The starting design was a helical minibinder of 91 residues, modelled against a sulfurtransferase from Gammaproteobacteria with its second and fifth helices lying across a target helix and the loops nearby.

Target sequence: MLNSPFSTIVSPQQLQQLLAQNASQCCLLDCRFSLADKGYGRRLYGEGHIAGAHYLDLDDDLASPVAPGTGRHPLPDMDALMARLRACGIDAARQVVVYDDCGGAMAARAWWLLRGLGLASVAVLDGGIGAWVAEGGALNAEIPVAAESSWQGEWSATGVLDSTAVEENLLSDQLILVDARSAERFRGEQEPIDPVAGHVPGALNRPLGDNLQQGRFKNPQQLKDEWNSLLGGRNANLVVHMCGSGITACHNLLSMQIAGLDGAELYPGSWSEWIQDPLRPVATGPA

Starting design: MARTFYERLRRRANEREARLIGKAAERFFGSPEEFEAFGRILEERLEGDVDELLEDFRRFWRERGRQFESNNEEELVKYMIRLLLRVFRRR

This is the structural model for those sequences.
Amino acid sequence: MLNSPFSTIVSPQQLQQLLAQNASQCCLLDCRFSLADKGYGRRLYGEGHIAGAHYLDLDDDLASPVAPGTGRHPLPDMDALMARLRACGIDAARQVVVYDDCGGAMAARAWWLLRGLGLASVAVLDGGIGAWVAEGGALNAEIPVAAESSWQGEWSATGVLDSTAVEENLLSDQLILVDARSAERFRGEQEPIDPVAGHVPGALNRPLGDNLQQGRFKNPQQLKDEWNSLLGGRNANLVVHMCGSGITACHNLLSMQIAGLDGAELYPGSWSEWIQDPLRPVATGPA
Amino acid sequence: MARTFYERLRRRANEREARLIGKAAERFFGSPEEFEAFGRILEERLEGDVDELLEDFRRFWRERGRQFESNNEEELVKYMIRLLLRVFRRR
């Protein structure tokens, strides 16, 4: 019976309307996180969150531990993630809304993972918890208790490339690697996080901040025009997104989906994995 | 008893290395004979560093009317050289 209208982004006003009509039709996930302070998201969640929201931790729920040769945020154990989502009451018939406080940079990782598990009605709250509050949305500190759902998902790895595939692409040049890191990191001018500066040779750069205007996603037509300009008329399904560790690349994936540009893939290992093998080439300067 | 550079390469390289080197050979050489010729130069200079072999490659291309058109292309040739050195230096 239920049609869930949102598969990319949802506004605070739209979310208020959904909750007012039937709050039991929505599952909310708080994805606030800081790389510099691992307790940040849980602390802010405890101080206040959108009523009914469960907390998902980037490191504990949306990634797995670093291992030799991996990037800094390997994909999670999918059985464990599915169990966590069922415990949050996630059901394919309900609208899932994920949010953060950083323009969707963290929430987009959850969005991408949940869609990869087969959930279609997953949207990022446009403008995050800040826009929610600014538009009169309520917060509380109550930790919700959900009835565990019986939902069964299945992970699809068809949209995922590993470092071997990216290395082969260096020479075949059939895919378009797009790096979501800042221009300064891409050019090799500033590298505060990783021990090697630069980018994968042949990659294009679209910093995730270019997807936003005043903390909200640009409209679909503007995003489409900007993506088409960057790609030079090449098809979006040739695109492979990356960043430092596979988190903010999901923001570029989401922005393409908002633009109606389908079929792009993710290189989850990203720059942090690429540099683990000194044999792999490094470029500096502009694309 | 491998007679060609390519046969010696195939005996030493694992499947991943063979695929990458094969793609590089297709990209940077006009024929299997050219790849063979450069491969023999590389084998005689396995103790040389990547920059020395890059200069050998630059000369090899120049003799055939080619030169690097970008820093990106130069980095990809260095990558090929590093792959080949890894394969032939392995005990």
């Amino acid at each position: 019976m239920l049609n869930s209208p949102f598969s990319t982004i949802v506004s605070p006003q739209q979310l208020q309307q959904l909750l007012a009509q039937n709050a039991s039709q929505c599952c909310l996930l708080d994805c606030r996180f800081s790389l510099a302070d691992k307790g940040y998201g849980r602390r802010l969640y405890g101080e206040g969150h959108i009523a009914g929201a469960h907390y998902l931790d980037l490191d504990d729920d949306l990634a797995s531990p670093v291992a030799p040769g991996t990037g800094r945020h390997p994909l999670p154990d999918m059985d464990a993630l599915m169990a966590r989502l069922r415990a949050c009451g996630i059901d394919a018939a309900r609208q899932v809304v994920v949010y953060d406080d950083c323009g969707g940079a963290m929430a987009a990782r959850a969005w991408w993972l949940l869609r990869g598990l087969g959930l279609a009605s997953v949207a990022v709250l446009d403008g995050g918890i800040g826009a929610w509050v600014a538009e009169g949305g309520a917060l509380n500190a109550e930790i919700p208790v959900a009835a565990e759902s019986s939902w069964q998902g299945e992970w699809s790895a068809t949209g995922v490339l590993d470092s071997t595939a990216v290395e082969e692409n260096l020479l075949s040049d059939q895919l378009i690697l797009v790096d979501a890191r800042s221009a300064e990191r891409f050019r090799g001018e500033q590298e505060p996080i990783d021990p090697v500066a630069g980018h994968v040779p042949g990659a294009l750069n679209r910093p995730l901040g270019d997807n936003l205007q005043q903390g909200r996603f640009k409209n679909p037509q503007q995003l489409k025009d900007e993506w088409n300009s960057l790609l030079g008329g090449r098809n979006a399904n040739l695109v492979v997104h990356m960043c430092g560790s596979g988190i903010t690349a999901c923001h570029n994936l989401l922005s393409m989906q908002i633009a109606g540009l389908d079929g792009a893939e993710l290189y989850p290992g990203s720059w942090s994995e690429w540099i683990q093998d000194p044999l792999r080439p490094v470029a500096t300067g502009p694309a | 008893m491998a007679r060609t550079f390519y046969e010696r390469l195939r005996r030493r390289a694992n499947e991943r290395e063979a695929r990458l080197i094969g793609k590089a050979a297709e990209r940077f050489f006009g024929s299997p004979e050219e790849f063979e010729a450069f491969g023999r130069i590389l084998e005689e200079r396995l103790e040389g560093d990547v920059d020395e072999l890059l200069e050998d490659f630059r000369r090899f291309w120049r003799e055939r009317g080619r030169q690097f058109e970008s820093n990106n292309e130069e980095e990809l040739v260095k990558y090929m050289i590093r792959l080949l050195l890894r394969v032939f230096r392995r005990r």

On binder helix 2, R16 and R19 formed salt bridges with target E167 and E168, while K23, A24 and R27 gathered around target L171. On helix 5, N72, L76, Y79, R82 and R86 lined a largely nonpolar surface that included target L170, P201, L279 and P281. All structures and binding effects described here were computed, and none was measured.

The first variant combined L20F and A24K in helix 2, where L20 had rested against target E168 and A24 against target L171. Computed binding went down sharply. No reliable pose emerged, so the new contacts were unknown. Larger side chains may have crowded the target helix, but neither mutation could be blamed alone.

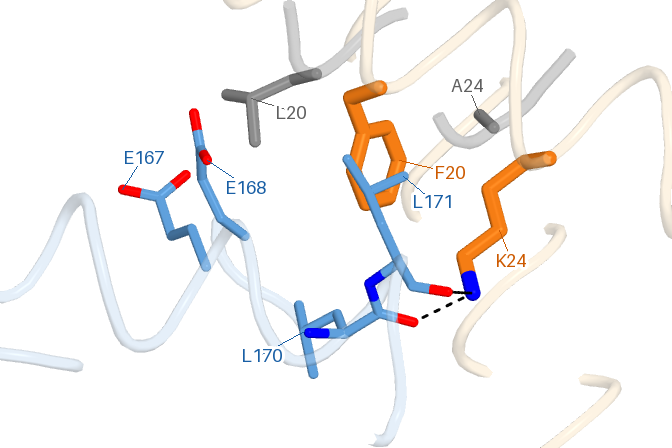
L20F and A24K near target E167, E168, L170 and L171, with old side chains in gray, new ones in orange and target residues in blue. Each close-up shows one of several predicted models, with close polar atoms joined by dashes; only those that persist from model to model count as bonds in the text.

The starting design remained the current lead and next received K23R and L76N. Binder K23 had touched target L171, and L76 had touched target L170. This variant was predicted to bind much more weakly. R23 formed a salt bridge with target E168, while N76 stayed against L170 and hydrogen-bonded to its backbone. Burying a polar amide on a nonpolar patch may have cost more than these bonds returned, although K23R could also have contributed.

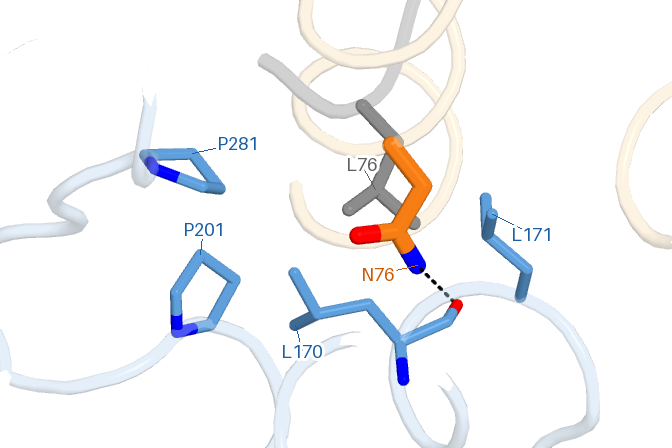
L76N among target L170, L171, P201 and P281.

L20F was then paired with R82M. Binder L20 had contacted target E168, and R82 had lain against target L279, hydrogen-bonding to its backbone. The pair was computed to be strongly unfavorable. M82 kept only the packing, and F20 settled on target L170 and L171 as binder K23 and A24 lost contact with L171. The bulky ring may have displaced its neighbors, a reading consistent with both variants that contained it.

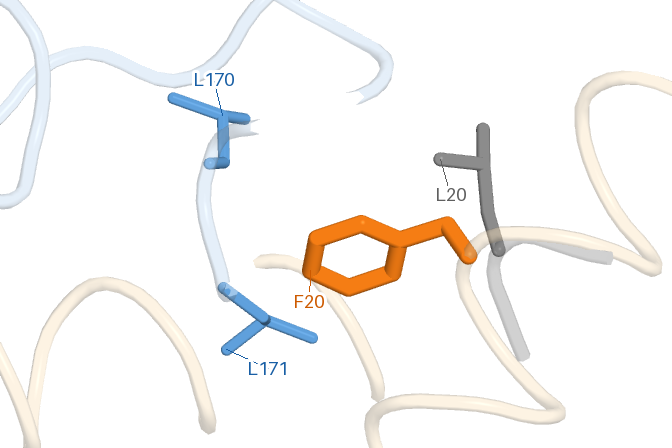
L20F beside target L170 and L171, with the old binder superimposed on the new pose.

Another variant carried R19K, at the salt bridge to target E168, and F28V, at a helix 2 residue that only grazed target L171. The result was a large drop in computed binding. K19 preserved the salt bridge, V28 made no lasting target contact, and binder N72 and R82 lost their P201 packing and L279 hydrogen bond, respectively. These modest changes did not explain so large an effect; perhaps F28 supported the binder's own fold.

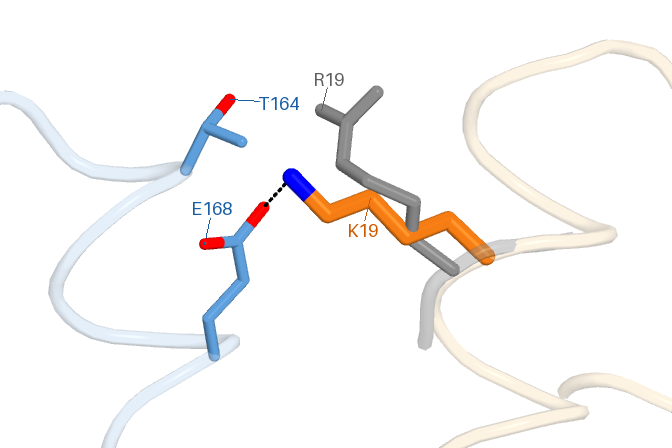
R19K near target T164 and E168.

In helix 5, L76M and R82V replaced the leucine on target L170 and the arginine bonded to the backbone of target L279. Together they were predicted to be highly deleterious. Both new residues touched the same partners as before, but the hydrogen bond disappeared and binder Y79 traded contact with target R280 for L171. Flexible methionine or β-branched valine might have altered how the helix sat, though their effects were not separated.

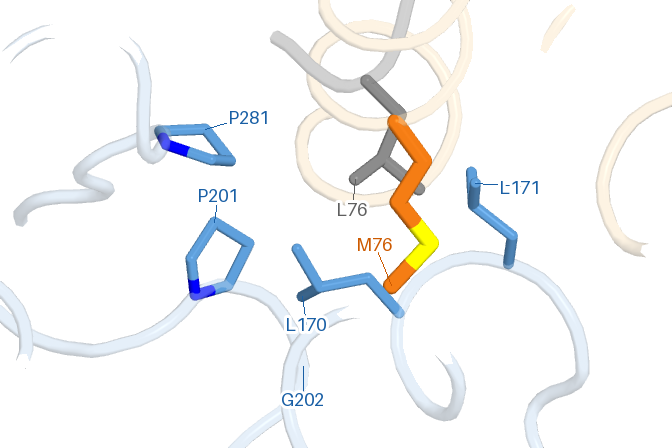
L76M with target L170, L171, P201, G202 and P281.

R16H and L20G came next. Binder R16 had paired with target E167 while lying near the like charge of target R280, and L20 had leaned on target E168. Computed binding was essentially unchanged, and the variant was not kept. H16 touched target T164 and hydrogen-bonded to E168, whereas G20 scarcely reached the target. Binder F28, L76 and Y79 gained contact with target L171, possibly offsetting what had been removed.

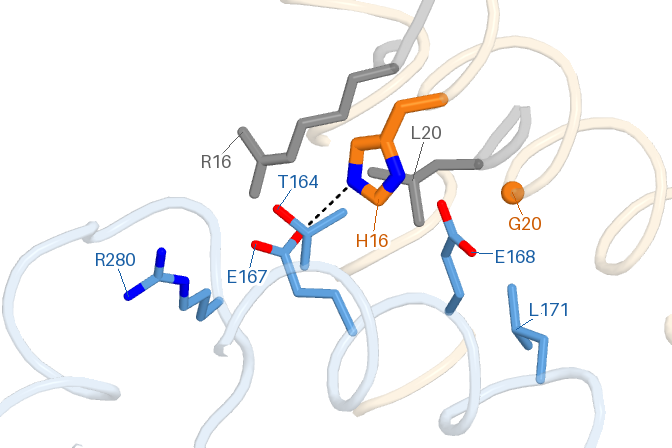
R16H and L20G near target T164, E167, E168, L171 and R280.

The single mutation R82H exchanged the arginine that lay along target L279 and bonded to its backbone. The variant was predicted to bind more weakly. Histidine retained the packing without the hydrogen bond. That loss may have mattered in this setting, or the rigid ring may have fitted the target loop poorly.

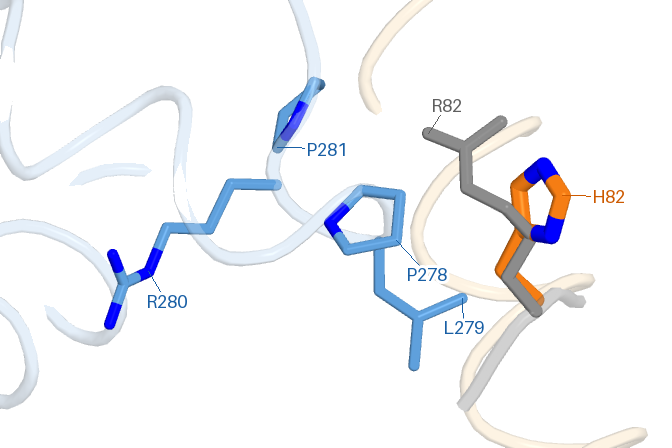
R82H beside target P278, L279, R280 and P281.

N72Q lengthened a helix 5 side chain that had touched target P201 and hydrogen-bonded to the backbone of target G202. It was predicted to be neutral, leaving the starting design as the current lead. Q72 kept only the P201 contact, which suggested that the asparagine's hydrogen bond had contributed little.

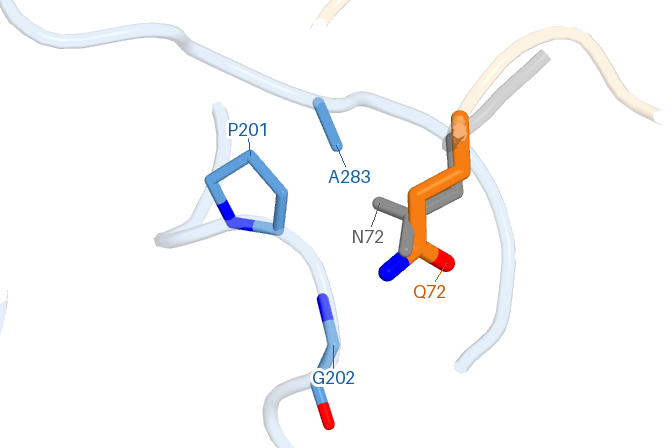
N72Q near target P201, G202 and A283.

Y79F removed a hydroxyl from helix 5. The tyrosine had hydrogen-bonded to target E167, with its ring nestled among target L170, L279, R280 and P281. Computed binding went up, and this variant became the current lead. F79 retained the ring contacts. Elsewhere, binder L20 and F28 reached target L171, R16 gained a salt bridge with target D277, and N72 lost its bond to G202. The mostly nonpolar site probably suited phenylalanine because a buried hydroxyl must shed its water, a cost that a hydrogen bond does not always repay.

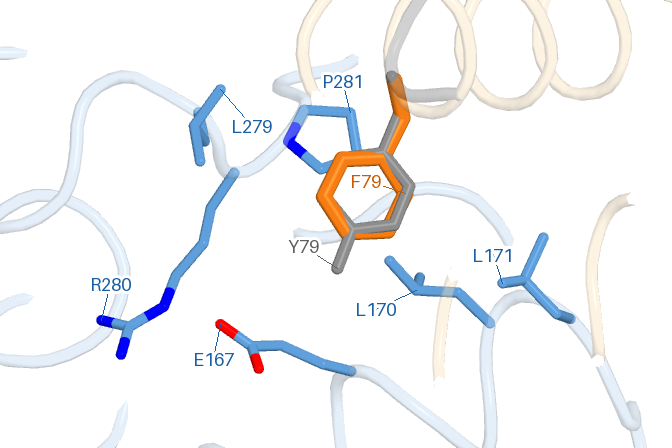
Y79F among target E167, L170, L171, L279, R280 and P281.

On the Y79F background, K23L and R27K were introduced into helix 2. K23 had lain across target E168 and L171, while R27 had touched L171 and hydrogen-bonded to the backbone of target L170 and L171. The combination was computed to be favorable, and both mutations joined the current lead. L23 covered the same residues as the lysine, and K27 stayed on L171 without the backbone bonds. Leucine plausibly made a better nonpolar partner for L171, although the gain belonged to the pair.

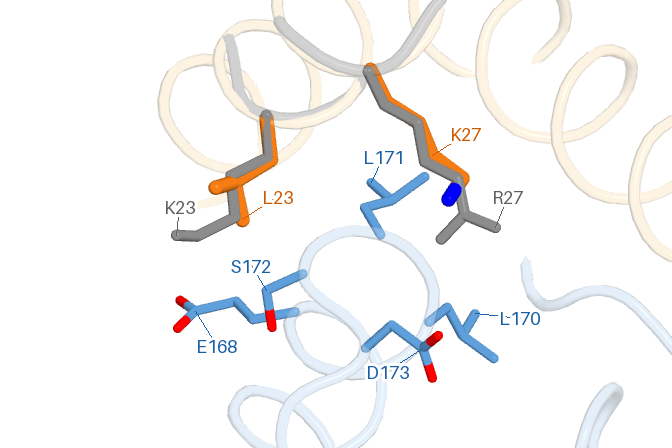
K23L and R27K alongside target E168, L170, L171, S172 and D173.

The next variant combined R19M with the reversion K27R. Binder R19 had packed against target E168 and formed a salt bridge with it, and K27 had rested on target L171. Computed binding went down, so neither mutation was retained. R27 recovered its backbone hydrogen bonds, but M19 touched E168 without balancing its charge, and binder R16, R82 and R86 lost interactions with target D277 or L279. The missing charge at position 19 was a plausible cause, though it was not tested alone.

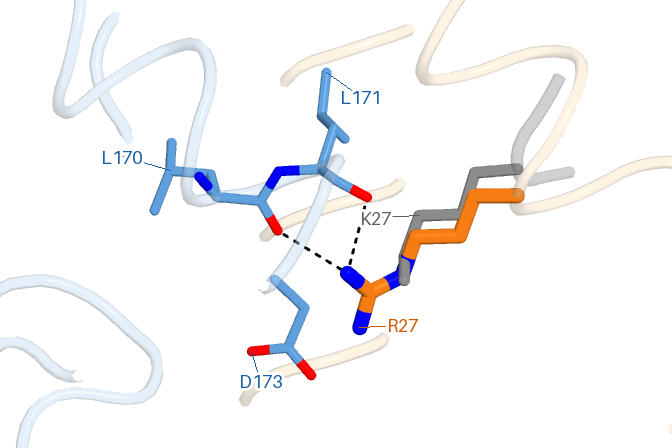
K27R near target L170, L171 and D173.

N72D and L76V were then made in helix 5, where N72 touched only target P201 and L76 lay on target L170. This variant was predicted to bind more tightly and became the current lead. D72 hydrogen-bonded to target H199 and the G202 backbone while contacting P201 and A283, and V76 spanned L170 and P201. Binder E75 reached target V282 and K27 paired with target D173, although salt bridges to target D277 were lost. Carboxylates accept hydrogen bonds well, and the compact valine may have let the helix approach the loop, but neither mutation could take sole credit.

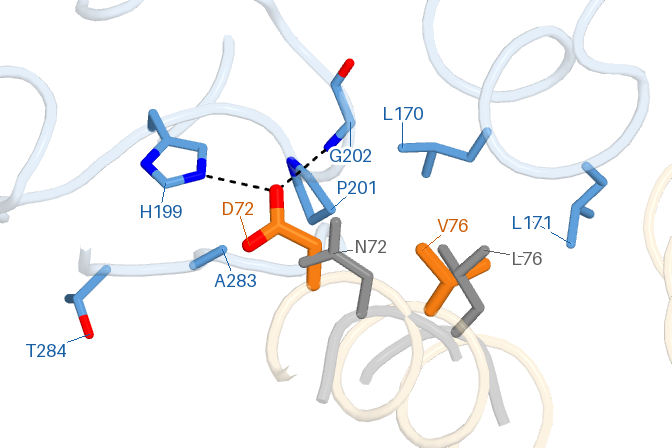
N72D and L76V with target L170, L171, H199, P201, G202, A283 and T284.

In this new background, R82N replaced the arginine that still touched target L279 and bonded to its backbone. The mutation was predicted to be neutral and was not adopted. N82 kept the packing and lost the hydrogen bond, just as histidine had, so the contacts did not explain their different outcomes. The bond appeared dispensable, at least in this design.

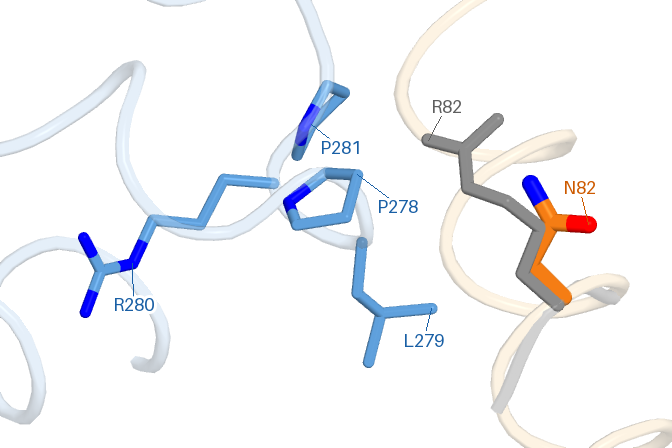
R82N beside target P278, L279, R280 and P281.

R16E reversed the charge of a binder residue that touched target T164 and formed a salt bridge with target E167. Computed binding stayed about level, and the current lead kept its arginine. E16 hydrogen-bonded to T164 but sat near the like charge of E167, which binder F79 now also touched. The new interactions may have compensated, or the salt bridge may have been worth little, as the variant containing R16H also suggested.

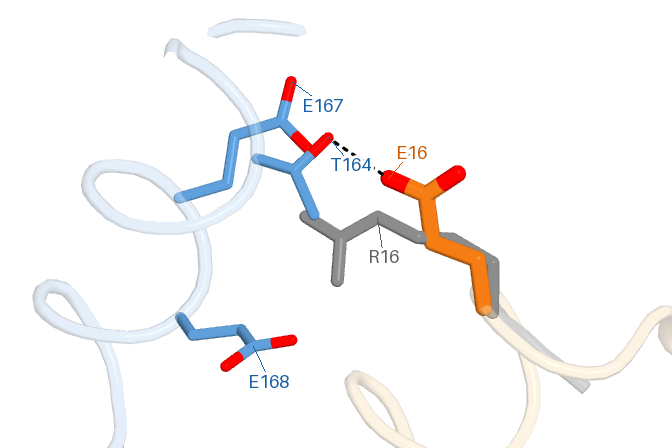
R16E near target T164, E167 and E168.

The best design overall carried K23L, R27K, N72D, L76V and Y79F. Its interface was modelled with confidence, and it was predicted to bind much more tightly than the starting design.

Final design: MARTFYERLRRRANEREARLIGLAAEKFFGSPEEFEAFGRILEERLEGDVDELLEDFRRFWRERGRQFESNDEEEVVKFMIRLLLRVFRRR

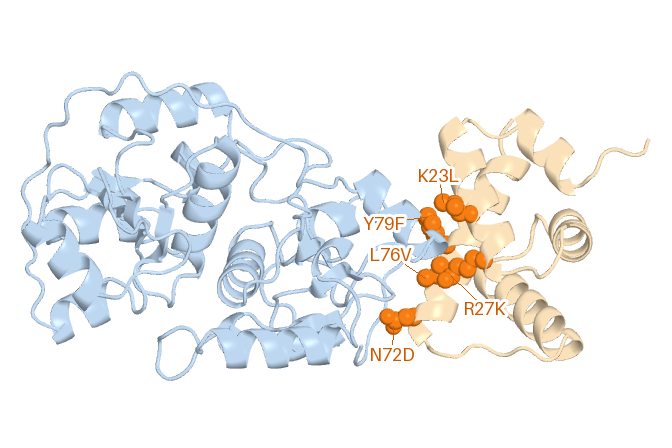
The whole final complex, with the target in pale blue, the binder in pale orange and the side chains that differ from the start as orange spheres.

Taken together, the predictions favored a nonpolar center covering target L170, L171, P201, L279 and P281. Binder position 79 did better with an aromatic ring lacking a hydroxyl, the only gain traced to a single mutation. Paired mutations supported leucine at 23 with lysine at 27, and a compact hydrophobic residue at 76 with aspartate at 72, facing target H199 and G202. At the rim, the favored design kept R19 opposite target E168 and R82 on target L279, although asparagine also served at 82 and position 16 tolerated even a charge reversal.

The predictions disfavored histidine at binder position 82 and, with the uncertainty of paired mutations, added bulk at 20 and 24, asparagine or methionine at 76, methionine or valine at 82, and replacement of R19 or F28. Across this surface, they appeared to reward well-fitted nonpolar packing more reliably than the preservation of any one hydrogen bond.